# Substitutions in a nanobody designed against an Aha1-like domain

The target is the Activator of Hsp90 ATPase homologue 1/2-like C-terminal domain-containing protein of Rhodospirillales bacterium TMPK1.

Target sequence: MTTITDIKIRRTYDVPAQRIYDAWTDPTQLRQWFTPGGTFEGDVRVGGTYQQSMPGSHCGGQSGTYLHLDPPRLIEFTWTSPNGTDGRETIVRIEILDLGTACELVLTHMRLPDDKMQGHAEGWTELGNLLAKHVGSK

Starting nanobody (VHH): QVQLQESGGGLVQPGGSLRLSCAASGFTFSIYFARWYRQAPGEEREFVAFILWSDGSTNYADSVKGRFTISRDNGKNTLYLQMNSLKPEDTAVYFCVALFDDFEKSWGQGTQVTVSS

Computed backbone of the complex, before any changes:
Amino acid sequence: MTTITDIKIRRTYDVPAQRIYDAWTDPTQLRQWFTPGGTFEGDVRVGGTYQQSMPGSHCGGQSGTYLHLDPPRLIEFTWTSPNGTDGRETIVRIEILDLGTACELVLTHMRLPDDKMQGHAEGWTELGNLLAKHVGSK
Amino acid sequence: QVQLQESGGGLVQPGGSLRLSCAASGFTFSIYFARWYRQAPGEEREFVAFILWSDGSTNYADSVKGRFTISRDNGKNTLYLQMNSLKPEDTAVYFCVALFDDFEKSWGQGTQVTVSS
């Protein structure tokens, strides 16, 4: 039996899908919940690039390129950091299922080195808590 | 490569207090969140406390609520655990763990806390 090695994190938010899509694609919002007190510089369009970091980071943050943007259901981008991915380009896919006044988000993180998976799974899980707080969801 | 080192463990009477520290060294990364865990002999590792670095919000295991306080020093990448009203069941090796802003995870080597009855 082949085990899939991608990270997959699933969470329901008590806000419409467009609210979650906007939170992931608006640099002003990203600076509030994703890099609070830090930086986000990006051109949020297919083929656009981004660079981000938390405050006090001396060894860089993350950078990448937007691969797919299909509001409100799909965001996909590359994710590279010198230490967190050993400089390897990885792929993050965010799928948002519209449930009316709520939505379900599935984050899939592909191509991570095996030894970086646990840290990223924990990081994405905690970021999900910050996103819920940001949009006023439980 | 970032390394975590705990300190401040030792022997203390029931009802006493200890303050544990956990310092990060190596290349400077920002801590995203951190936890304290503990492990008594023959037991599984038990969650003790959590802190989110950005806003200082905390969570505690029920067994330590009201007695233990997790805190941080943003300027030094240092984590603390103030342990008050110590009980013999708090006897364990205490470990810090941090997730850094690049989602790298690191564990400390542990410090022994012994509460003698």

The site combines a helical face, including target E122, E126, L127 and L130, with strands and loops around target M54, Q62 and W79. All three nanobody CDRs contact it. Numbering is sequential along each chain, and residues belong to the binder unless labelled as the target's.

Every structure and every gain or loss described here is computed, not measured. Each trial modifies the incumbent, the best design so far, and is compared with it.

## 1. W53I/D101S/E104P

W53 has no stable contact. In CDR3, D101 lies against target M54 and hydrogen-bonds to target S57 and Q62, while E104 forms a salt bridge with target K116.

Predicted affinity is severely compromised, and no reliable pose emerges. Proline may distort CDR3, but the cause is unresolved.

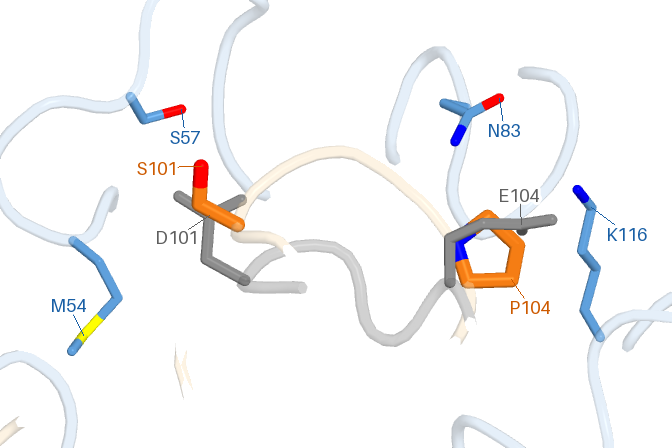
D101S/E104P overlaid on the earlier pose near target M54, S57 and K116, with old side chains gray, new ones orange and target residues blue. Only one of the repeated predictions is pictured each time, with dashes for its possible hydrogen bonds; the discussion ignores those that don't recur across predictions.

## 2. F29N/D101V/D102L

F29 in CDR1 rests on target C59 and N83, D101 bonds to target S57 and Q62, and D102 touches target G84.

Set against the incumbent, this variant is a far weaker predicted binder. N29 bonds to the backbone of target H58 and C59, and L102 meets target G61 and Q62. V101 keeps only packing contacts, and the E104 salt bridge disappears. Lost polar contacts may outweigh the gains.

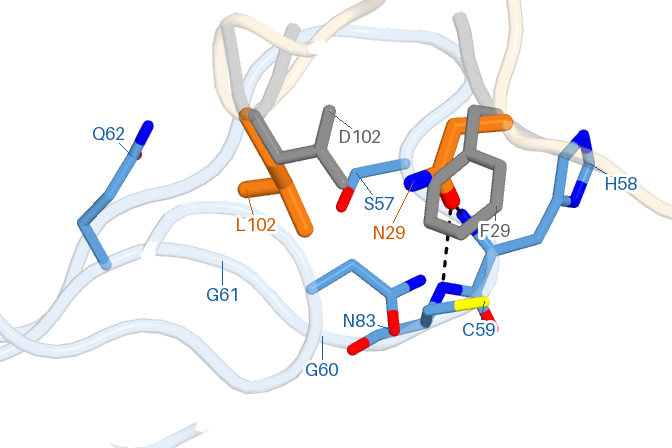
D102L and F29N beside target H58, C59, G61 and Q62.

## 3. F29S/D101F/E104R

F29 contacts target C59 and N83, D101 sits at target M54, S57 and Q62, and E104 pairs with target K116.

Following these substitutions, the complex shows improved predicted binding, and the variant becomes the incumbent. F101 packs against target F34, T35, Q52, S53, M54, G61 and Q62, keeping the backbone bond to the last. S29 only grazes the target, R104 meets target N83, and R35 gains a salt bridge to target E126. The ring filling a pocket is a plausible, though not isolated, cause.

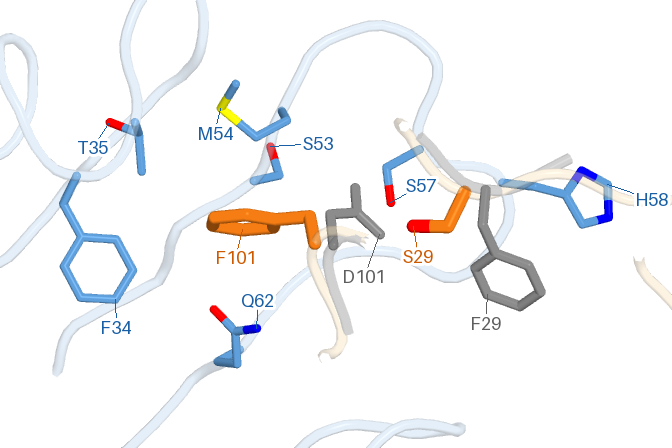
D101F and F29S with target F34, T35, M54, H58 and Q62.

## 4. S29L/R35T/L52I

S29 skims the target loop around H58, R35 bridges target E122 and E126, and L52 in CDR2 contacts target L130.

The variant's modelled grip loosens. L29 reaches target C59 and I52 keeps target L130, but T35 has no stable partner. Leaving the target glutamates without an arginine probably contributes.

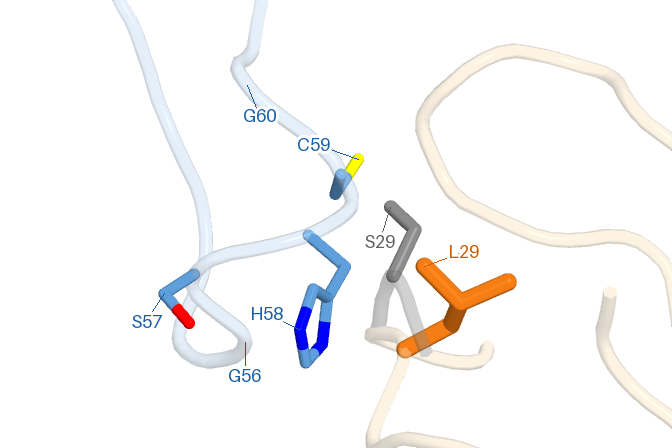
S29L beside target residues G56 to G60.

## 5. S54R/D102N

S54 in CDR2 lies against target P36, and D102 against target G84.

Expected affinity falls steeply, with no dependable pose. Arginine may be too bulky at 54, or asparagine may unsettle CDR3.

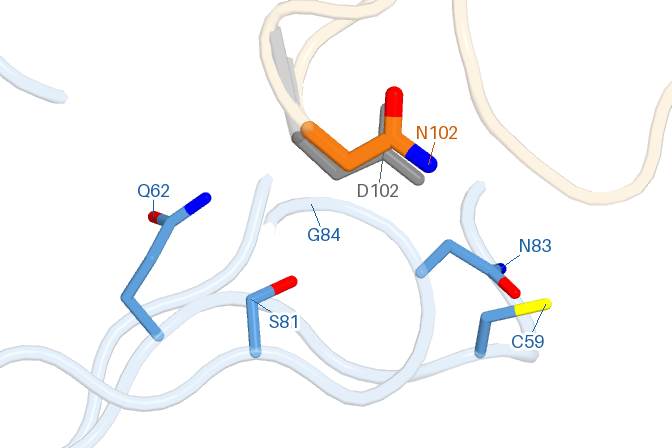
D102N near target Q62, S81, N83 and G84.

## 6. F101R/K105L

F101 fills the pocket around target F34 and M54, and K105 forms a salt bridge with target E122.

The variant is predicted to bind much more weakly than the incumbent. R101 touches only target M54 and P55, while L105 meets target Q118 and E122 without a charge. Losing both aromatic packing and an ion pair is the likely cost.

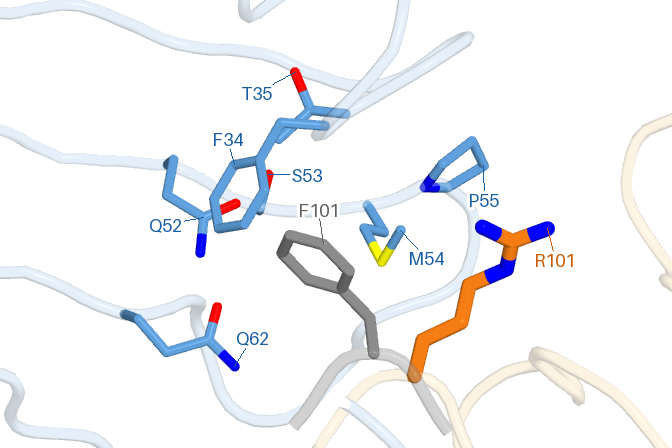
F101R with target F34, M54, P55 and Q62.

## 7. D102V/K105R

D102 contacts target G84, and K105 pairs with target E122.

After these substitutions, computed binding is heavily impaired. V102 adds contacts with target G61 and N83, and R105 keeps the salt bridge. However, R104 leaves target N83 and approaches target K116, suggesting repulsion between like charges.

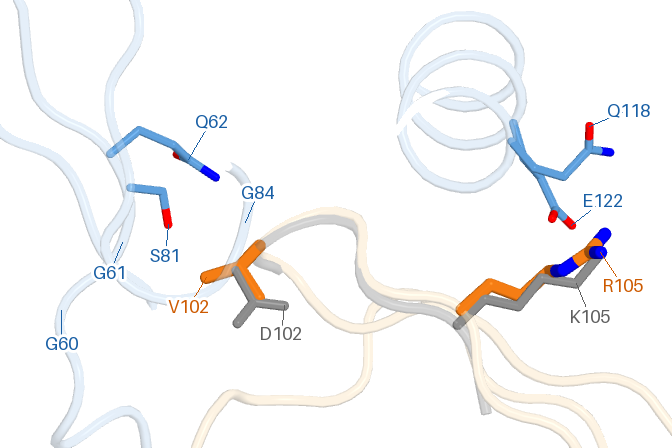
D102V and K105R near target G61, G84 and E122.

## 8. R35L/F50L/S57I/L99R

R35 bridges target E122 and E126, and F50 rests on the latter. S57 in CDR2 brushes target K133, and L99 in CDR3 contacts target G119.

The predicted grip tightens, and this variant is the new incumbent. R99 takes over both salt bridges. L35, L50 and I57 pack against target E126, L130 and K133, respectively, and Y37 gains a hydrogen bond to target E126. Relocating the arginine appears to preserve charge pairing while allowing more nonpolar contact.

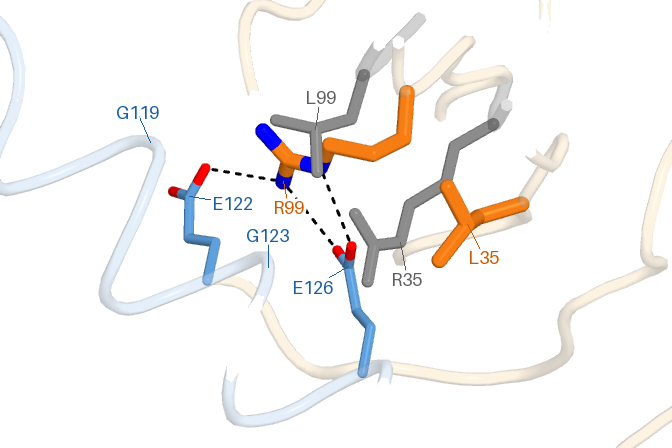
L99R and R35L facing target G119, E122, G123 and E126.

## 9. F33Y/D55G/F101D/F103Y

F33 covers target E126, L127 and L130, D55 grazes target P36, and F101 occupies its pocket. F103 nestles among target W79, H120, G123, W124 and L127.

Predicted affinity is greatly compromised, and the pose is uncertain. Adding polarity at three aromatic contacts may be the reason.

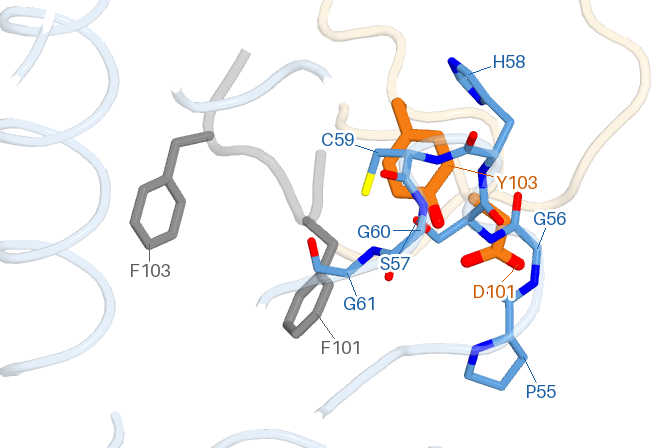
F101D and F103Y overlaid on the earlier pose near target P55 to G61.

## 10. Y32H/F33E/R104G

Y32 in CDR1 bonds to the backbone of target F34 and contacts target M54 and L127. F33 lies on the helical face, and R104 has no stable partner.

Compared with the incumbent, this is a far weaker modelled binder, lacking a credible pose. Histidine probably cannot match tyrosine's reach, and E33 would put negative charge near target E126.

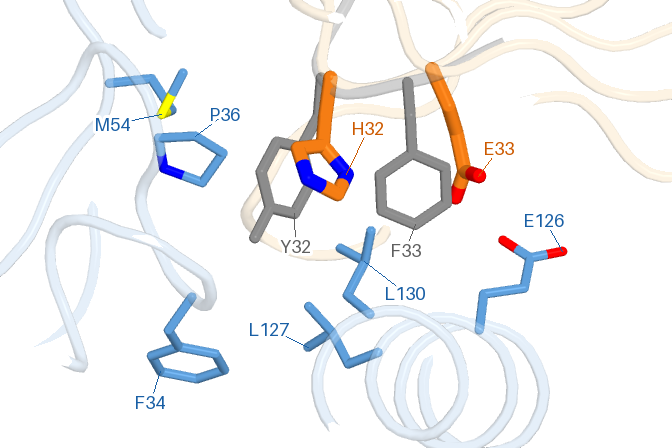
Y32H and F33E with target F34, M54, E126 and L127.

## 11. L35R/L50F/R99F/F101G

L35 touches target E126, L50 touches target L130, R99 bridges both target glutamates, and F101 fills its pocket.

Following the substitutions, predicted binding deteriorates sharply, and no pose is trustworthy. Glycine would leave the pocket empty, which restoring R35 is unlikely to offset.

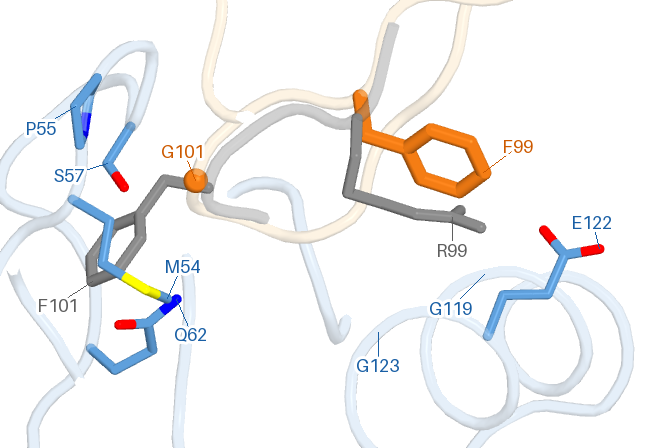
F101G and R99F with target M54, Q62, G119 and E122.

## 12. D55T/I57L/D102Y

D55 skims target P36, I57 rests on target K133, and D102 makes only glancing contacts around target N83 and G84.

The computed grip loosens considerably. T55 packs against target P36, L57 retains target K133, and Y102 hydrogen-bonds to target S57 and G60. F101 loses target F34, but the contacts otherwise do little to explain the decline.

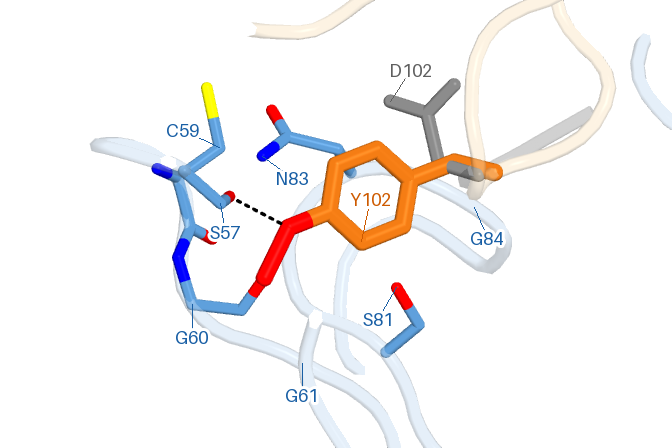
D102Y among target S57, C59, G60 and N83.

## 13. S30E/T58E/F101Y/F103Y

S30 brushes target G56, and the T58 backbone bonds to target K133. F101 and F103 occupy the pockets at target M54 and W79.

Expected affinity is severely compromised. Neither glutamate finds a stable partner, Y101 retains only target M54, and Y103 only target L127. The pockets may not accommodate an added hydroxyl.

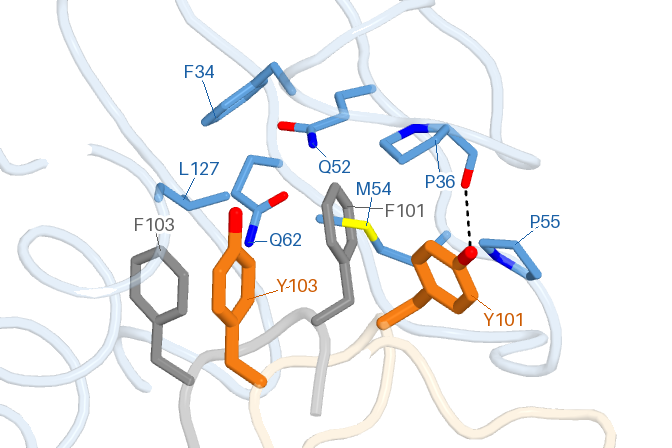
F101Y and F103Y with target F34, M54, Q62 and L127.

## 14. F33I/L50F

F33 contacts target E126, L127 and L130, while L50 reaches only target L130.

This variant is a stronger predicted binder than the incumbent and replaces it. The restored F50 spans target E126, N129 and L130, while I33 makes only light contact and the Y37 hydrogen bond is lost. The smaller residue at 33 may let the ring at 50 settle onto the helix.

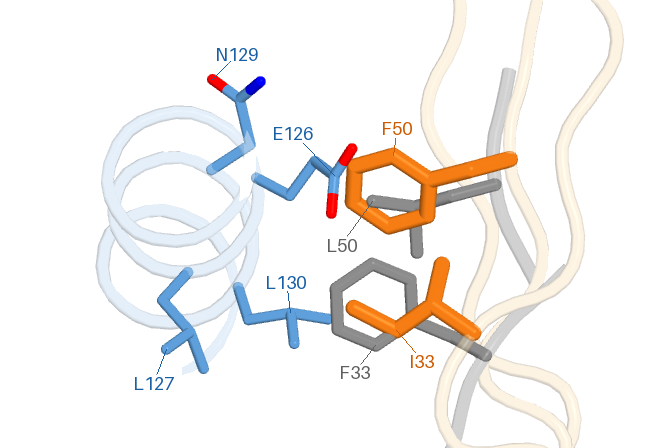
L50F and F33I against target E126, L127, N129 and L130.

## 15. L35D/F101Y/D102S

L35 rests on target E126, F101 fills its pocket, and D102 skirts target N83 and G84.

With these substitutions, modelled binding is greatly impaired and the pose is unresolved. Target E126 may repel D35, and Y101 may again fit poorly.

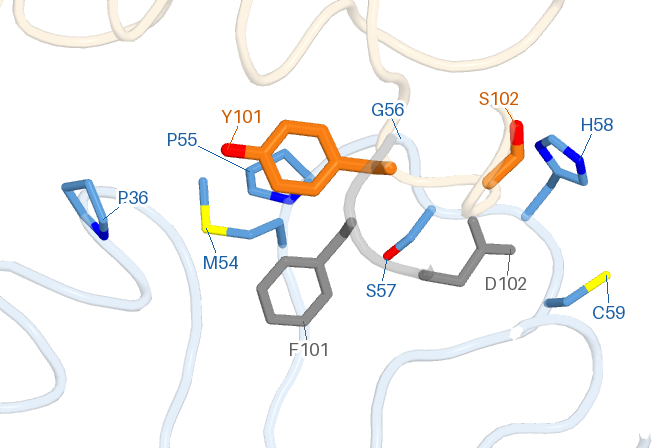
F101Y and D102S overlaid on the earlier pose near target P36, M54 and S57.

## 16. Y32N/F50I/L52F/F103E

Y32 bonds to target F34, F50 lies along the helix, L52 contacts target P36 and L130, and F103 sits by target W79 and W124.

The predicted grip slackens drastically, with no reliable pose. Three aromatic contacts are removed together, and a carboxylate probably suits the largely nonpolar pocket at 103 poorly.

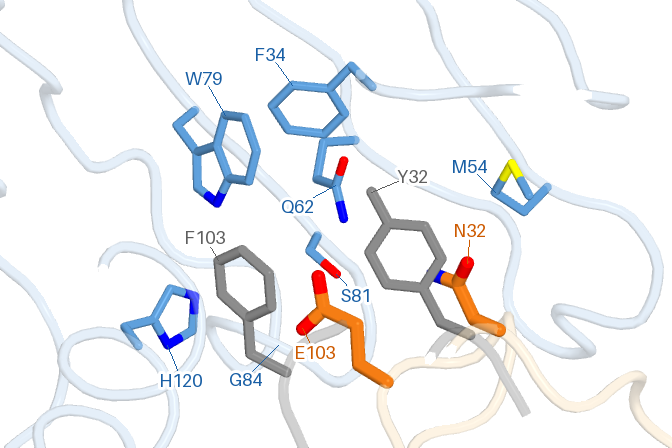
F103E and Y32N overlaid on the earlier pose near target F34, M54, W79 and H120.

## 17. F50K/N59M/R104T

F50 covers target E126, N129 and L130, N59 touches target N129, and R104 grazes target N83.

Computed affinity is heavily compromised. K50 forms a salt bridge with target E126 but gives up the ring's other contacts. M59 has no stable partner, T104 meets target N83, and Y32, L35 and L52 each lose packing. The ion pair seems insufficient compensation.

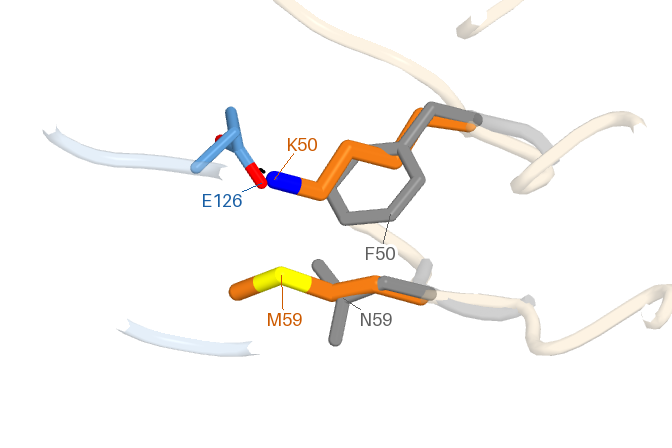
F50K and N59M near target E126, with the old binder overlaid on the new pose.

## 18. I33R/I57F/D102H

I33 lightly touches target E126 and L130, I57 rests on target K133, and D102 skirts target N83 and G84.

Set against the incumbent, the variant is expected to bind far more weakly, and no convincing pose is found. The larger side chains may crowd the interface, though this is uncertain.

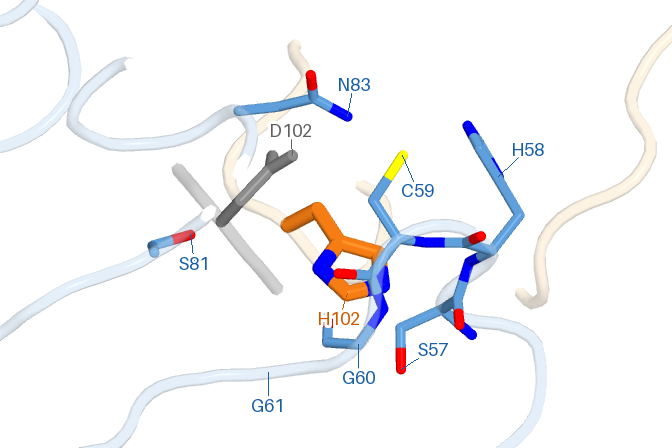
D102H overlaid on the earlier pose near target S57, G61, S81 and N83.

## Final design

The best design comes from trial 14 and carries F29S/F33I/R35L/S57I/L99R/D101F/E104R. It is predicted to bind far better than the starting nanobody, with a confidently modelled interface.

Final sequence: QVQLQESGGGLVQPGGSLRLSCAASGFTSSIYIALWYRQAPGEEREFVAFILWSDGITNYADSVKGRFTISRDNGKNTLYLQMNSLKPEDTAVYFCVARFFDFRKSWGQGTQVTVSS

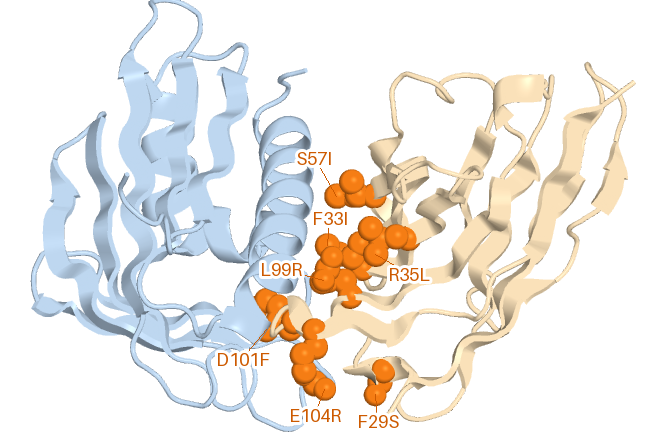
The final complex, with the target pale blue, the binder pale orange and side chains differing from the start as orange spheres.

## What the predictions favor

Because every trial combines substitutions, preferences at single positions remain inferences. The predictions favor two phenylalanines in CDR3: F101 in the pocket at target F34, M54 and Q62, and F103 among target W79, W124 and L127. Every variant replacing either fares much worse, even with tyrosine.

Target E122 and E126 call for positive partners, supplied by R99 and K105. The surrounding helical face suits nonpolar side chains: L35, F50 paired with the smaller I33, L52 and I57. Y32 adds packing and a hydrogen bond to the backbone of target F34.

The predictions argue against acidic residues near the target glutamates, positive charge close to target K116, and polar groups in either phenylalanine pocket. D102 is also best retained: it makes little contact, yet every variant replacing it does much worse, even when the new side chain touches more of the target.